An antibody at this site faced a mixed chemical problem. The target, the protein component of ribonuclease P from the Bacteroidota/Chlorobiota group, offered helices with hydrophobic side chains set among charged ones, beside a polar loop whose backbone invited hydrogen bonds. All structures and binding outcomes here were computed, and none came from an assay.

Target sequence: MSQKLPKSEILRSKKIIQELFQASSSFLYLYPLQIRWISGKAGNSESNTFPQVLFVVPKKKFKKAVLRNLLRRRLKEVYRKNKASFAEKLFQMQYLAIIYIAKEPLSYQEIEKSFCTLLSKETEPKKSE

Starting antibody Fv: VH: QVQLVESGPGLVQPSQSLSITCTVSGFSLTDNNIHWVRQSPGKGLEWLGVIFSGGKALYNAAFISRLSITKDNSKSQVFFKMNSLQPNDTAVYYCDRRRYGYRYGSYWGQGTLVTVSA VL: DVLMTQSPLSLPVSLGDQASISCRSSQTLQNPYGKANLEWYLQKPGQSPKLLIYKVSNRYYGVPDRFSGSGSGTDFTLKISRVEAEDLGVYYCFQMYGIPWTFGGGTKLEIK

Predicted structure:
């Protein structure tokens, strides 16, 4: 399974990005990360594919571009190295945002621990009634 | 009560397509993933794919060129279609509800035998 | 593909014996931040497989405490402390770490 992050997997659509950040969208968080996603639906020909992914480092929290670029690069590398290990979770998604939510710049290893723990986390199913 | 029942043709001619319907009750397909597994004397248990609650499917790469899994949530049915069957596709085919988290589990249907004549 | 190798293929026992079944993976099933997605199933004659153990060591609902799972990395074990007649059948391990997800070849637990 590939550890690449091809251009086709980079989320660019402004409309879809707006949808990802709606209050009703699926999300989980574990410091220093939040993830948000939209599940893939029937009728897509994109079986066995990773979601289109967006990496967010808020300008409000990090004024210097060099620091935002460093953190964004760390997010990308954590995702790239680990995406194959979480293919079941990731292949369910059509679109994914990985968002840095801490105020301080954390190490690759600290970010990786959070990402892997989030993707290993057993989410509660919706209550059946 | 949770139930999964596979319904298939029994006998298939070589090079033809196989269609199996998994009918579920006691739970909703919008909240559950349904996996497909087959069991044959030559290859044992093989995972074939899954349809996720959201409707996207994931396939075993060895089958992706000839396998399609779809569903109708309102009918509580999952549809398994595999093309170009050969005698070594003879197996018992199962659907399996899998859950994760605090309700972790795996609940299999009884299976349906599909024989591909030689 | 991750290859799952079970041993022994056949395990004859007397009732009341301890039984131990091994499952080995061709690559590690462990990430550093979580338990392996490794399961054990029992298939009794004429039945579909039934889940016994998930995530290496967790007993599924209704599974007696004489069943225990252990292991890490590439080596996993299912133990039955005192075999009962209803424990006879074929045991399979199953990994959900690497796609495609794969089963072991099975271990038949049978009366000697």
């Amino acid at each position: 399974m590939s550890q690449k992050l091809p251009k086709s997997e980079i989320l660019r659509s402004k409309k879809i990005i707006q949808e990802l950040f709606q209050a009703s969208s699926s999300f989980l968080y574990l410091y220093p990360l939040q993830i948000r996603w939209i599940s893939g639906k029937a009728g897509n020909s994109e079986s066995n594919t990773f979601p289109q992914v967006l990496f967010v480092v808020p300008k409000k929290k990090f004024k210097k571009a060099v620091l935002r670029n460093l953190l964004r690069r760390r997010l990308k590398e954590v995702y790239r190295k680990n995406k194959a290990s979480f293919a079941e979770k990731l292949f369910q998604m059509q679109y994914l945002a990985i968002i840095y939510i801490a105020k301080e710049p954390l190490s690759y290893q600290e970010i990786e621990k959070s990402f892997c723990t989030l993707l290993s986390k057993e989410t509660e199913p919706k209550k059946s009634e | 009560q949770v139930q999964l029942v596979e319904s298939g043709p029994g006998l298939v001619q070589p090079s033809q397509s196989l269609s199996i319907t998994c009918t579920v009750s006691g739970f909703s397909l919008t909240d559950n993933n349904i996996h497909w597994v087959r069991q044959s004397p030559g290859k044992g248990l093989e995972w074939l794919g899954v349809i996720f609650s959201g409707g996207k499917a994931l396939y075993n790469a060895a089958f992706i060129s000839r396998l399609s899994i779809t569903k109708d949530n309102s009918k509580s049915q999952v549809f398994f279609k595999m093309n170009s069957l050969q005698p070594n596709d003879t197996a018992v085919y199962y659907c399996d509800r899998r859950r994760y988290g605090y309700r972790y589990g795996s609940y299999w249907g009884q299976g349906t035998l599909v024989t591909v004549s030689a | 593909d991750v290859l799952m190798t079970q041993s022994p293929l056949s395990l004859p026992v007397s009732l009341g014996d301890q039984a131990s079944i091994s499952c080995r993976s061709s690559q590690t099933l462990q990430n550093p931040y979580g338990k392996a997605n490794l399961e054990w199933y029992l298939q009794k004659p004429g039945q579909s497989p039934k889940l016994l153990i998930y995530k290496v060591s967790n007993r599924y609902y209704g599974v007696p405490d004489r069943f225990s799972g252990s292991g890490s990395g590439t080596d996993f074990t299912l133990k039955i402390s005192r075999v009962e007649a209803e424990d006879l059948g074929v045991y399979y391990c199953f990994q959900m770490y690497g796609i495609p997800w794969t089963f072991g070849g099975g271990t038949k637990l049978e009366i000697k």

The prefixes H: and L: mark the antibody's heavy and light chains, each numbered sequentially; unprefixed residues belong to the target. At the start, CDR-H2 lay along the loop, with H:Lys56 hydrogen-bonded to Thr49 and the backbones of Thr49, Phe91 and Met93. The light chain met the helices around Ala87 and Cys116.

## Design 1: L:99

Changing L:isoleucine 99 to serine gave a far weaker predicted binder than the starting design. Isoleucine had rested against Met1, Ala87 and Phe91, whereas serine only grazed Met1. A small polar side chain probably left this hydrophobic patch uncovered, and isoleucine was kept.

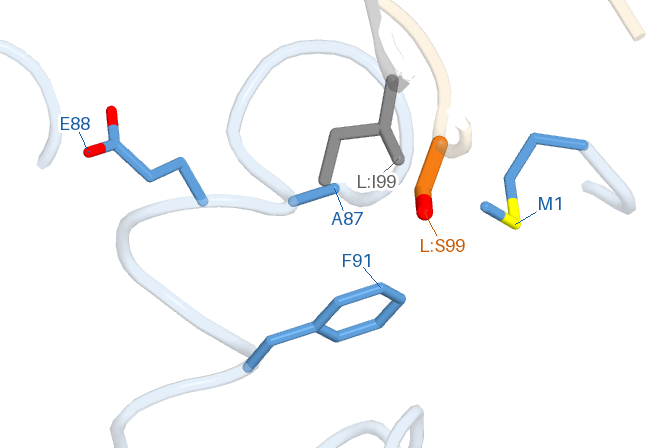
L:isoleucine 99 to serine is shown near Met1, Ala87 and Phe91, with the old side chain gray, the new one orange and target residues blue. In every panel, a dashed line is a polar contact in that particular model; a bond that most other predictions lack is treated as absent in the text.

## Design 2: L:37

In predicted binding, L:asparagine 37 to leucine was an improvement over the starting design. Asparagine had made no lasting contact, but leucine leaned against Lys121, whose long hydrocarbon stem can suit a nonpolar partner. H:Tyr100 and the L:Met96 backbone also engaged Lys121, and H:Lys56 bonded to the Glu46 backbone, although L:Tyr97 lost its hydrogen bond to Ser85. The substitution was carried forward.

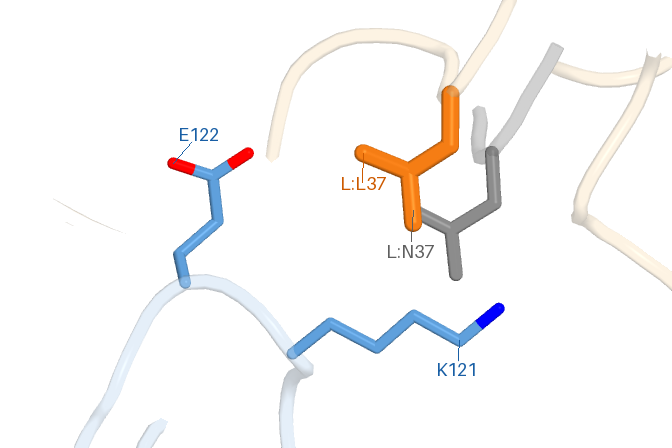
L:asparagine 37 to leucine is shown with Lys121 and Glu122.

## Design 3: H:54, H:102 and L:34

Relative to the best design so far, H:glycine 54 to alanine, H:tyrosine 102 to tryptophan and L:glycine 34 to valine together seemed to favor complex formation in the model. Valine reached Ser120, where glycine had made no steady contact, and L:Tyr97 regained its bond to Ser85. The heavy-chain positions still only brushed the target. Added nonpolar surface may have helped, but no substitution was tested alone. All three were retained.

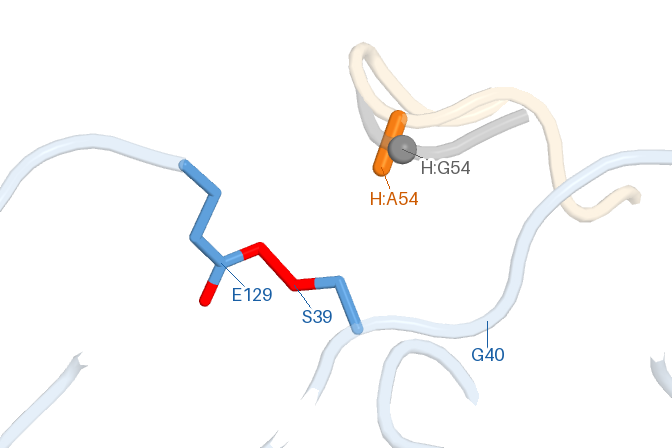
H:glycine 54 to alanine is shown with Ser39 and Gly40.

## Design 4: H:55, H:101 and L:31

Combining H:glycine 55 to arginine, H:glycine 101 to leucine and L:asparagine 31 to arginine produced a weaker predicted binder than the best design so far. The antibody shifted, with H:Leu101 meeting Trp37, Lys89 and Gln92, and L:Arg31 meeting Ser85 and Phe86. However, H:Arg55 found no stable partner, and H:Lys56 lost its hold on Gly40. Disturbing that loop may have outweighed the new contacts. The set was discarded.

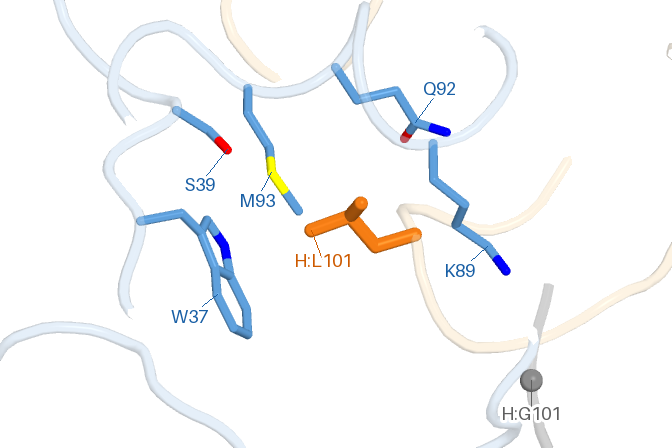
H:glycine 101 to leucine is shown near Trp37, Lys89 and Gln92, with the old binder laid onto the new pose.

## Design 5: H:57, L:33 and L:34

H:alanine 57 to proline, L:tyrosine 33 to serine and L:valine 34 to phenylalanine brought neither gain nor loss in predicted binding against the best design so far. Proline, which lacks a backbone NH, gave up alanine's hydrogen bond to Ser47. Serine kept Cys116 but lost Glu112 and Lys113, while phenylalanine added Phe86 to the Ser120 contact. These changes may have cancelled, and none was kept.

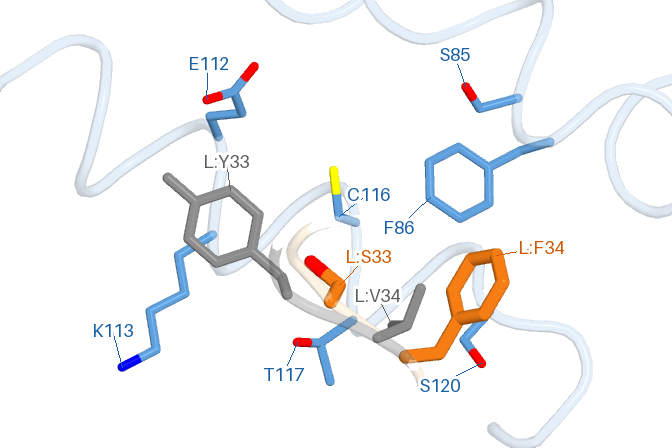
L:tyrosine 33 to serine and L:valine 34 to phenylalanine are shown with Phe86, Glu112, Lys113, Cys116 and Ser120.

## Design 6: L:31

On its own, L:asparagine 31 to arginine seemed to leave predicted complex formation unaffected relative to the best design so far. The longer side chain lay against Ser85 and Phe86, and L:Pro32 reached Glu112 and Cys116, but heavy-chain contacts with Glu46, Glu88 and Lys121 disappeared. The substitution was not adopted here. Its neutrality suggested that the heavy-chain changes had contributed to the setback in design 4.

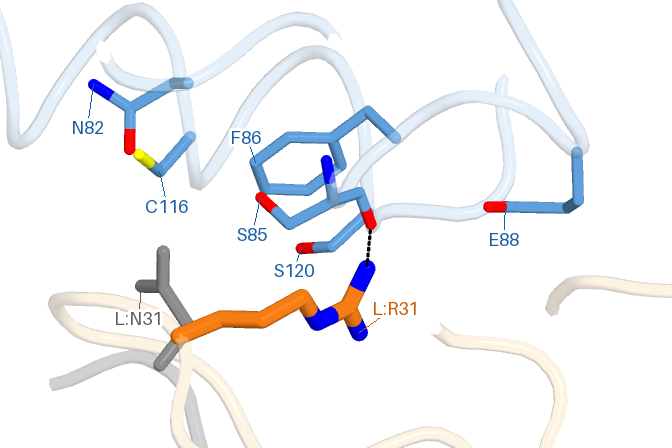
L:asparagine 31 to arginine is shown with Asn82, Ser85 and Phe86.

## Design 7: H:57, L:31 and L:99

With H:alanine 57 to arginine, L:asparagine 31 to arginine and L:isoleucine 99 to leucine, the antibody was a stronger predicted binder than the best design so far. The backbone hydrogen bond at H:57 moved from Ser47 to Asn48, and L:Arg31 now bonded to the Ser85 backbone. Leucine covered Ala87 and Phe91 as isoleucine had, while H:Phe52 traded Glu88 for Phe91, a better match for its ring. Since L:Arg31 alone had been neutral, the gain probably required one or both companions. All three were carried forward.

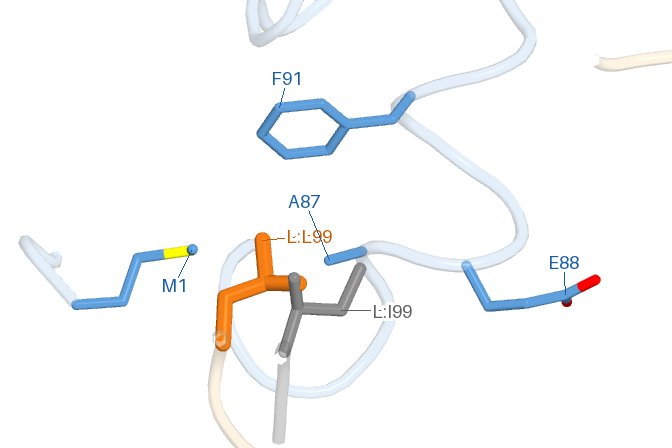
L:isoleucine 99 to leucine is shown with Ala87 and Phe91.

## Design 8: H:52, H:56 and H:59

In predicted binding, H:phenylalanine 52 to methionine, H:lysine 56 to leucine and H:tyrosine 59 to arginine were a large step backward from the best design so far. The complex could not be modelled reliably, so its contacts were unknown. Previously, the rings had lain against Phe91, Gln92 and Ser47, and lysine had tied the loop to the nearby helix. Leucine cannot make side-chain hydrogen bonds, a plausible but unisolated cause. Nothing was retained.

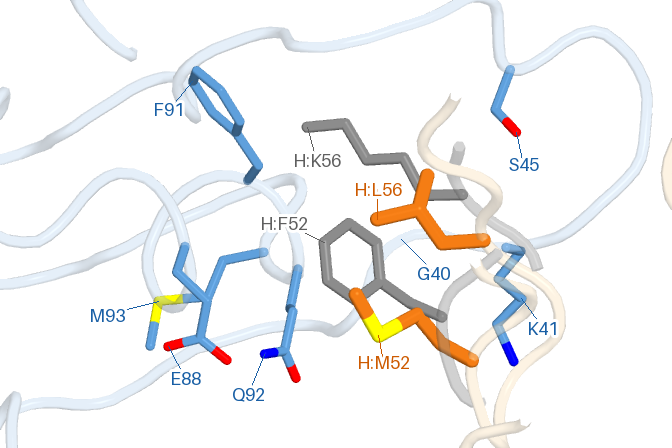
H:lysine 56 to leucine and H:phenylalanine 52 to methionine are shown with Gly40, Phe91, Gln92 and Met93.

## Design 9: H:58, H:100 and H:101

H:leucine 58 to threonine, H:tyrosine 100 to asparagine and H:glycine 101 to tyrosine appeared to leave modelled complex formation unchanged from the best design so far. Threonine kept Asn48 and Phe91, and asparagine merely grazed Gln92. In a shifted pose, H:Tyr101 nestled against Trp37, Gln92 and Met93 and hydrogen-bonded to Ser39. Losses elsewhere, including L:Leu99 against Ala87, may have offset this. The set was not kept.

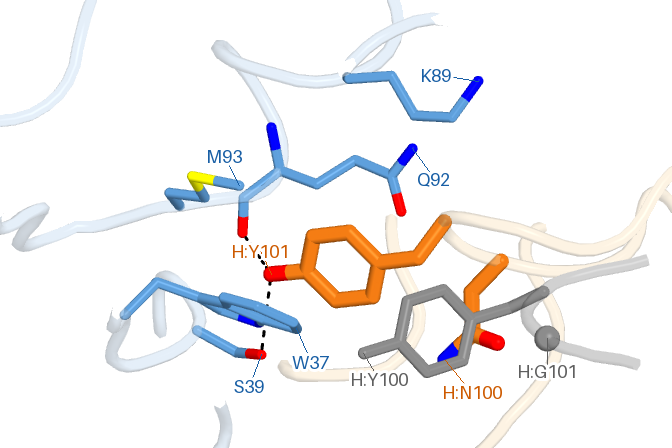
H:glycine 101 to tyrosine and H:tyrosine 100 to asparagine are shown near Trp37, Ser39 and Gln92, with the old binder laid onto the new pose.

## Design 10: H:55, H:100 and L:99

Introducing H:glycine 55 to aspartate, H:tyrosine 100 to arginine and L:leucine 99 to phenylalanine yielded a weaker predicted binder than the best design so far. Neither new charge found a steady partner. Phenylalanine met Met1 instead of Ala87 and Phe91, perhaps because its rigid ring fitted poorly. The pose moved, and H:Lys56 no longer lay against Gly40 and Ser45. All three were dropped.

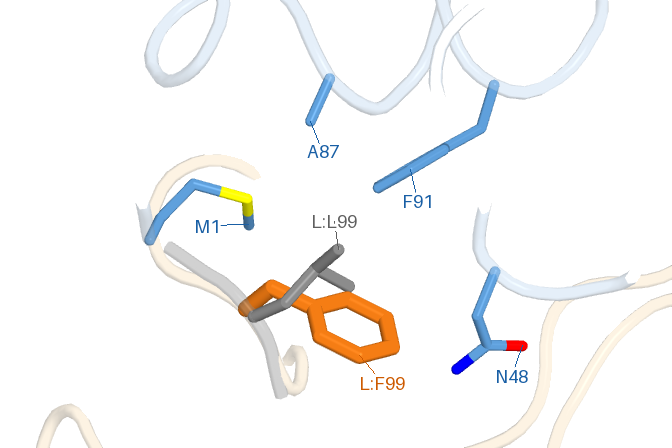
L:leucine 99 to phenylalanine is shown with Met1, Ala87 and Phe91.

## Design 11: H:57

For predicted binding, H:arginine 57 to threonine was neither a gain nor a loss against the best design so far. Threonine preserved the backbone bond with Asn48 and added a hydrogen bond to Ser47, while the L:Lys55 salt bridge with Glu122 disappeared. The position therefore seemed not to need a positive charge, although arginine stayed.

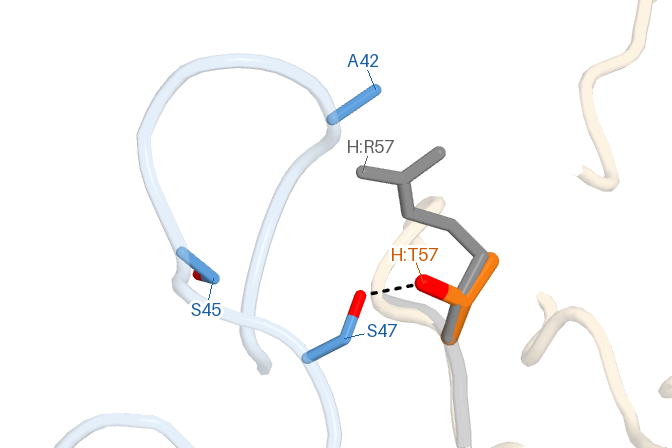
H:arginine 57 to threonine is shown with Ser45 and Ser47.

## Design 12: H:54, H:59 and L:31

Relative to the best design so far, H:alanine 54 to tyrosine, H:tyrosine 59 to lysine and L:arginine 31 to proline were predicted to strongly disfavor complex formation. H:Tyr54 spread across Ser39, Gly40 and Lys41, while H:Lys56 lost Gly40 and Ser45, suggesting that the ring had crowded it. H:Lys59 kept the backbone bond to Asn48 but not the Ser47 contact, and proline lost Ser85 and only skimmed Phe86. Any of these could have mattered, and none was kept.

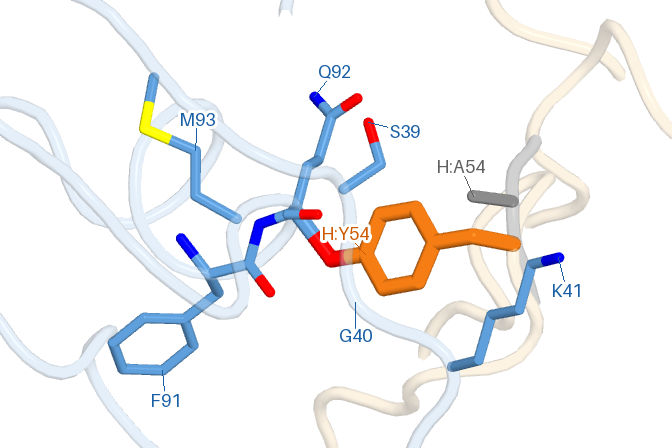
H:alanine 54 to tyrosine is shown with Ser39, Gly40 and Lys41.

## Design 13: H:33, H:55 and H:56

Together, H:asparagine 33 to tyrosine, H:glycine 55 to valine and H:lysine 56 to valine made a far weaker predicted binder than the best design so far. No dependable binding geometry emerged. Asparagine and glycine had made only glancing contacts, so losing lysine's hydrogen bonds was again a suspect, though branched valines may also have strained the CDR-H2 turn. The set was rejected.

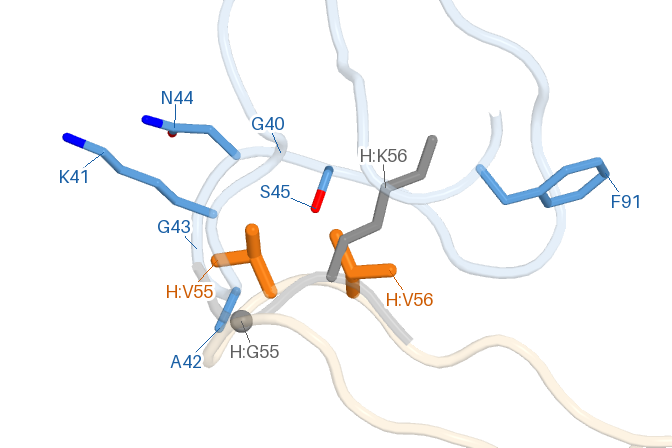
H:lysine 56 to valine and H:glycine 55 to valine are shown near Gly40, Ser45 and Phe91, with the variant laid onto the earlier design's pose.

## Design 14: H:33, L:31 and L:33

In computed binding, H:asparagine 33 to threonine, L:arginine 31 to tyrosine and L:tyrosine 33 to glutamine fell far behind the best design so far. The antibody's placement was too uncertain to interpret. The replaced light-chain residues had bonded to the backbones of Ser85 and Gln109, but earlier designs had managed without either side chain, so the old contacts did not explain the size of the loss. None was adopted.

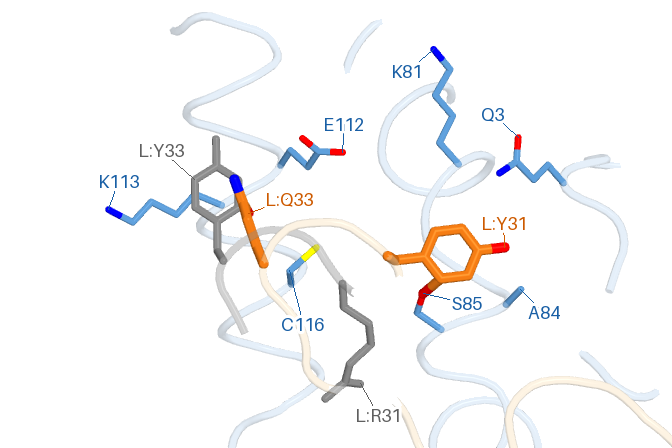
L:tyrosine 33 to glutamine and L:arginine 31 to tyrosine are shown with Ser85, Glu112, Lys113 and Cys116.

## What this target wanted

Design 7 was best overall, with a confidently modelled interface and far better predicted binding than the start. It carried H:Ala54, H:Arg57, H:Trp102, L:Arg31, L:Val34, L:Leu37 and L:Leu99.

Final sequence: VH: QVQLVESGPGLVQPSQSLSITCTVSGFSLTDNNIHWVRQSPGKGLEWLGVIFSAGKRLYNAAFISRLSITKDNSKSQVFFKMNSLQPNDTAVYYCDRRRYGWRYGSYWGQGTLVTVSA VL: DVLMTQSPLSLPVSLGDQASISCRSSQTLQRPYVKALLEWYLQKPGQSPKLLIYKVSNRYYGVPDRFSGSGSGTDFTLKISRVEAEDLGVYYCFQMYGLPWTFGGGTKLEIK

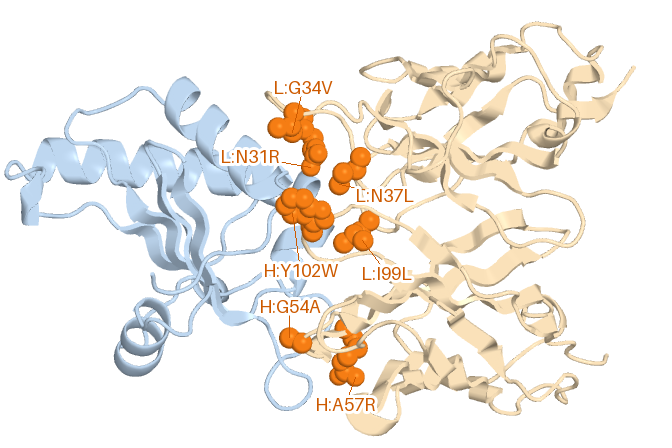
The whole final complex is shown with the target pale blue, the binder pale orange and the side chains that differ from the start as orange spheres.

The predictions favored a medium-sized aliphatic side chain, leucine or isoleucine, at L:99 against Ala87 and Phe91, with H:Phe52 and H:Leu58 also covering Phe91. They favored lysine at H:56, hydrogen-bonding to the target's backbone, and small neighbors at H:54 and H:55, although these CDR-H2 positions were only changed in groups. Arginine or threonine served at H:57, where the backbone met Asn48, and H:Tyr59 lay against Ser47.

Along the helices, the best design placed L:Arg31 beside Ser85 and Phe86, L:Tyr33 against Glu112 and Lys113, and nonpolar L:Val34 against Phe86, Cys116 and Ser120. Leucine at L:37 had helped on its own, even though its Lys121 contact was not evident in the final complex.

The predictions argued against serine at L:99 and, less directly, against phenylalanine there, an aliphatic residue at H:56, or added bulk at H:54 and H:55. Every design that drew H:Lys56 away from Gly40 was predicted to bind more weakly, whatever contacts it gained elsewhere.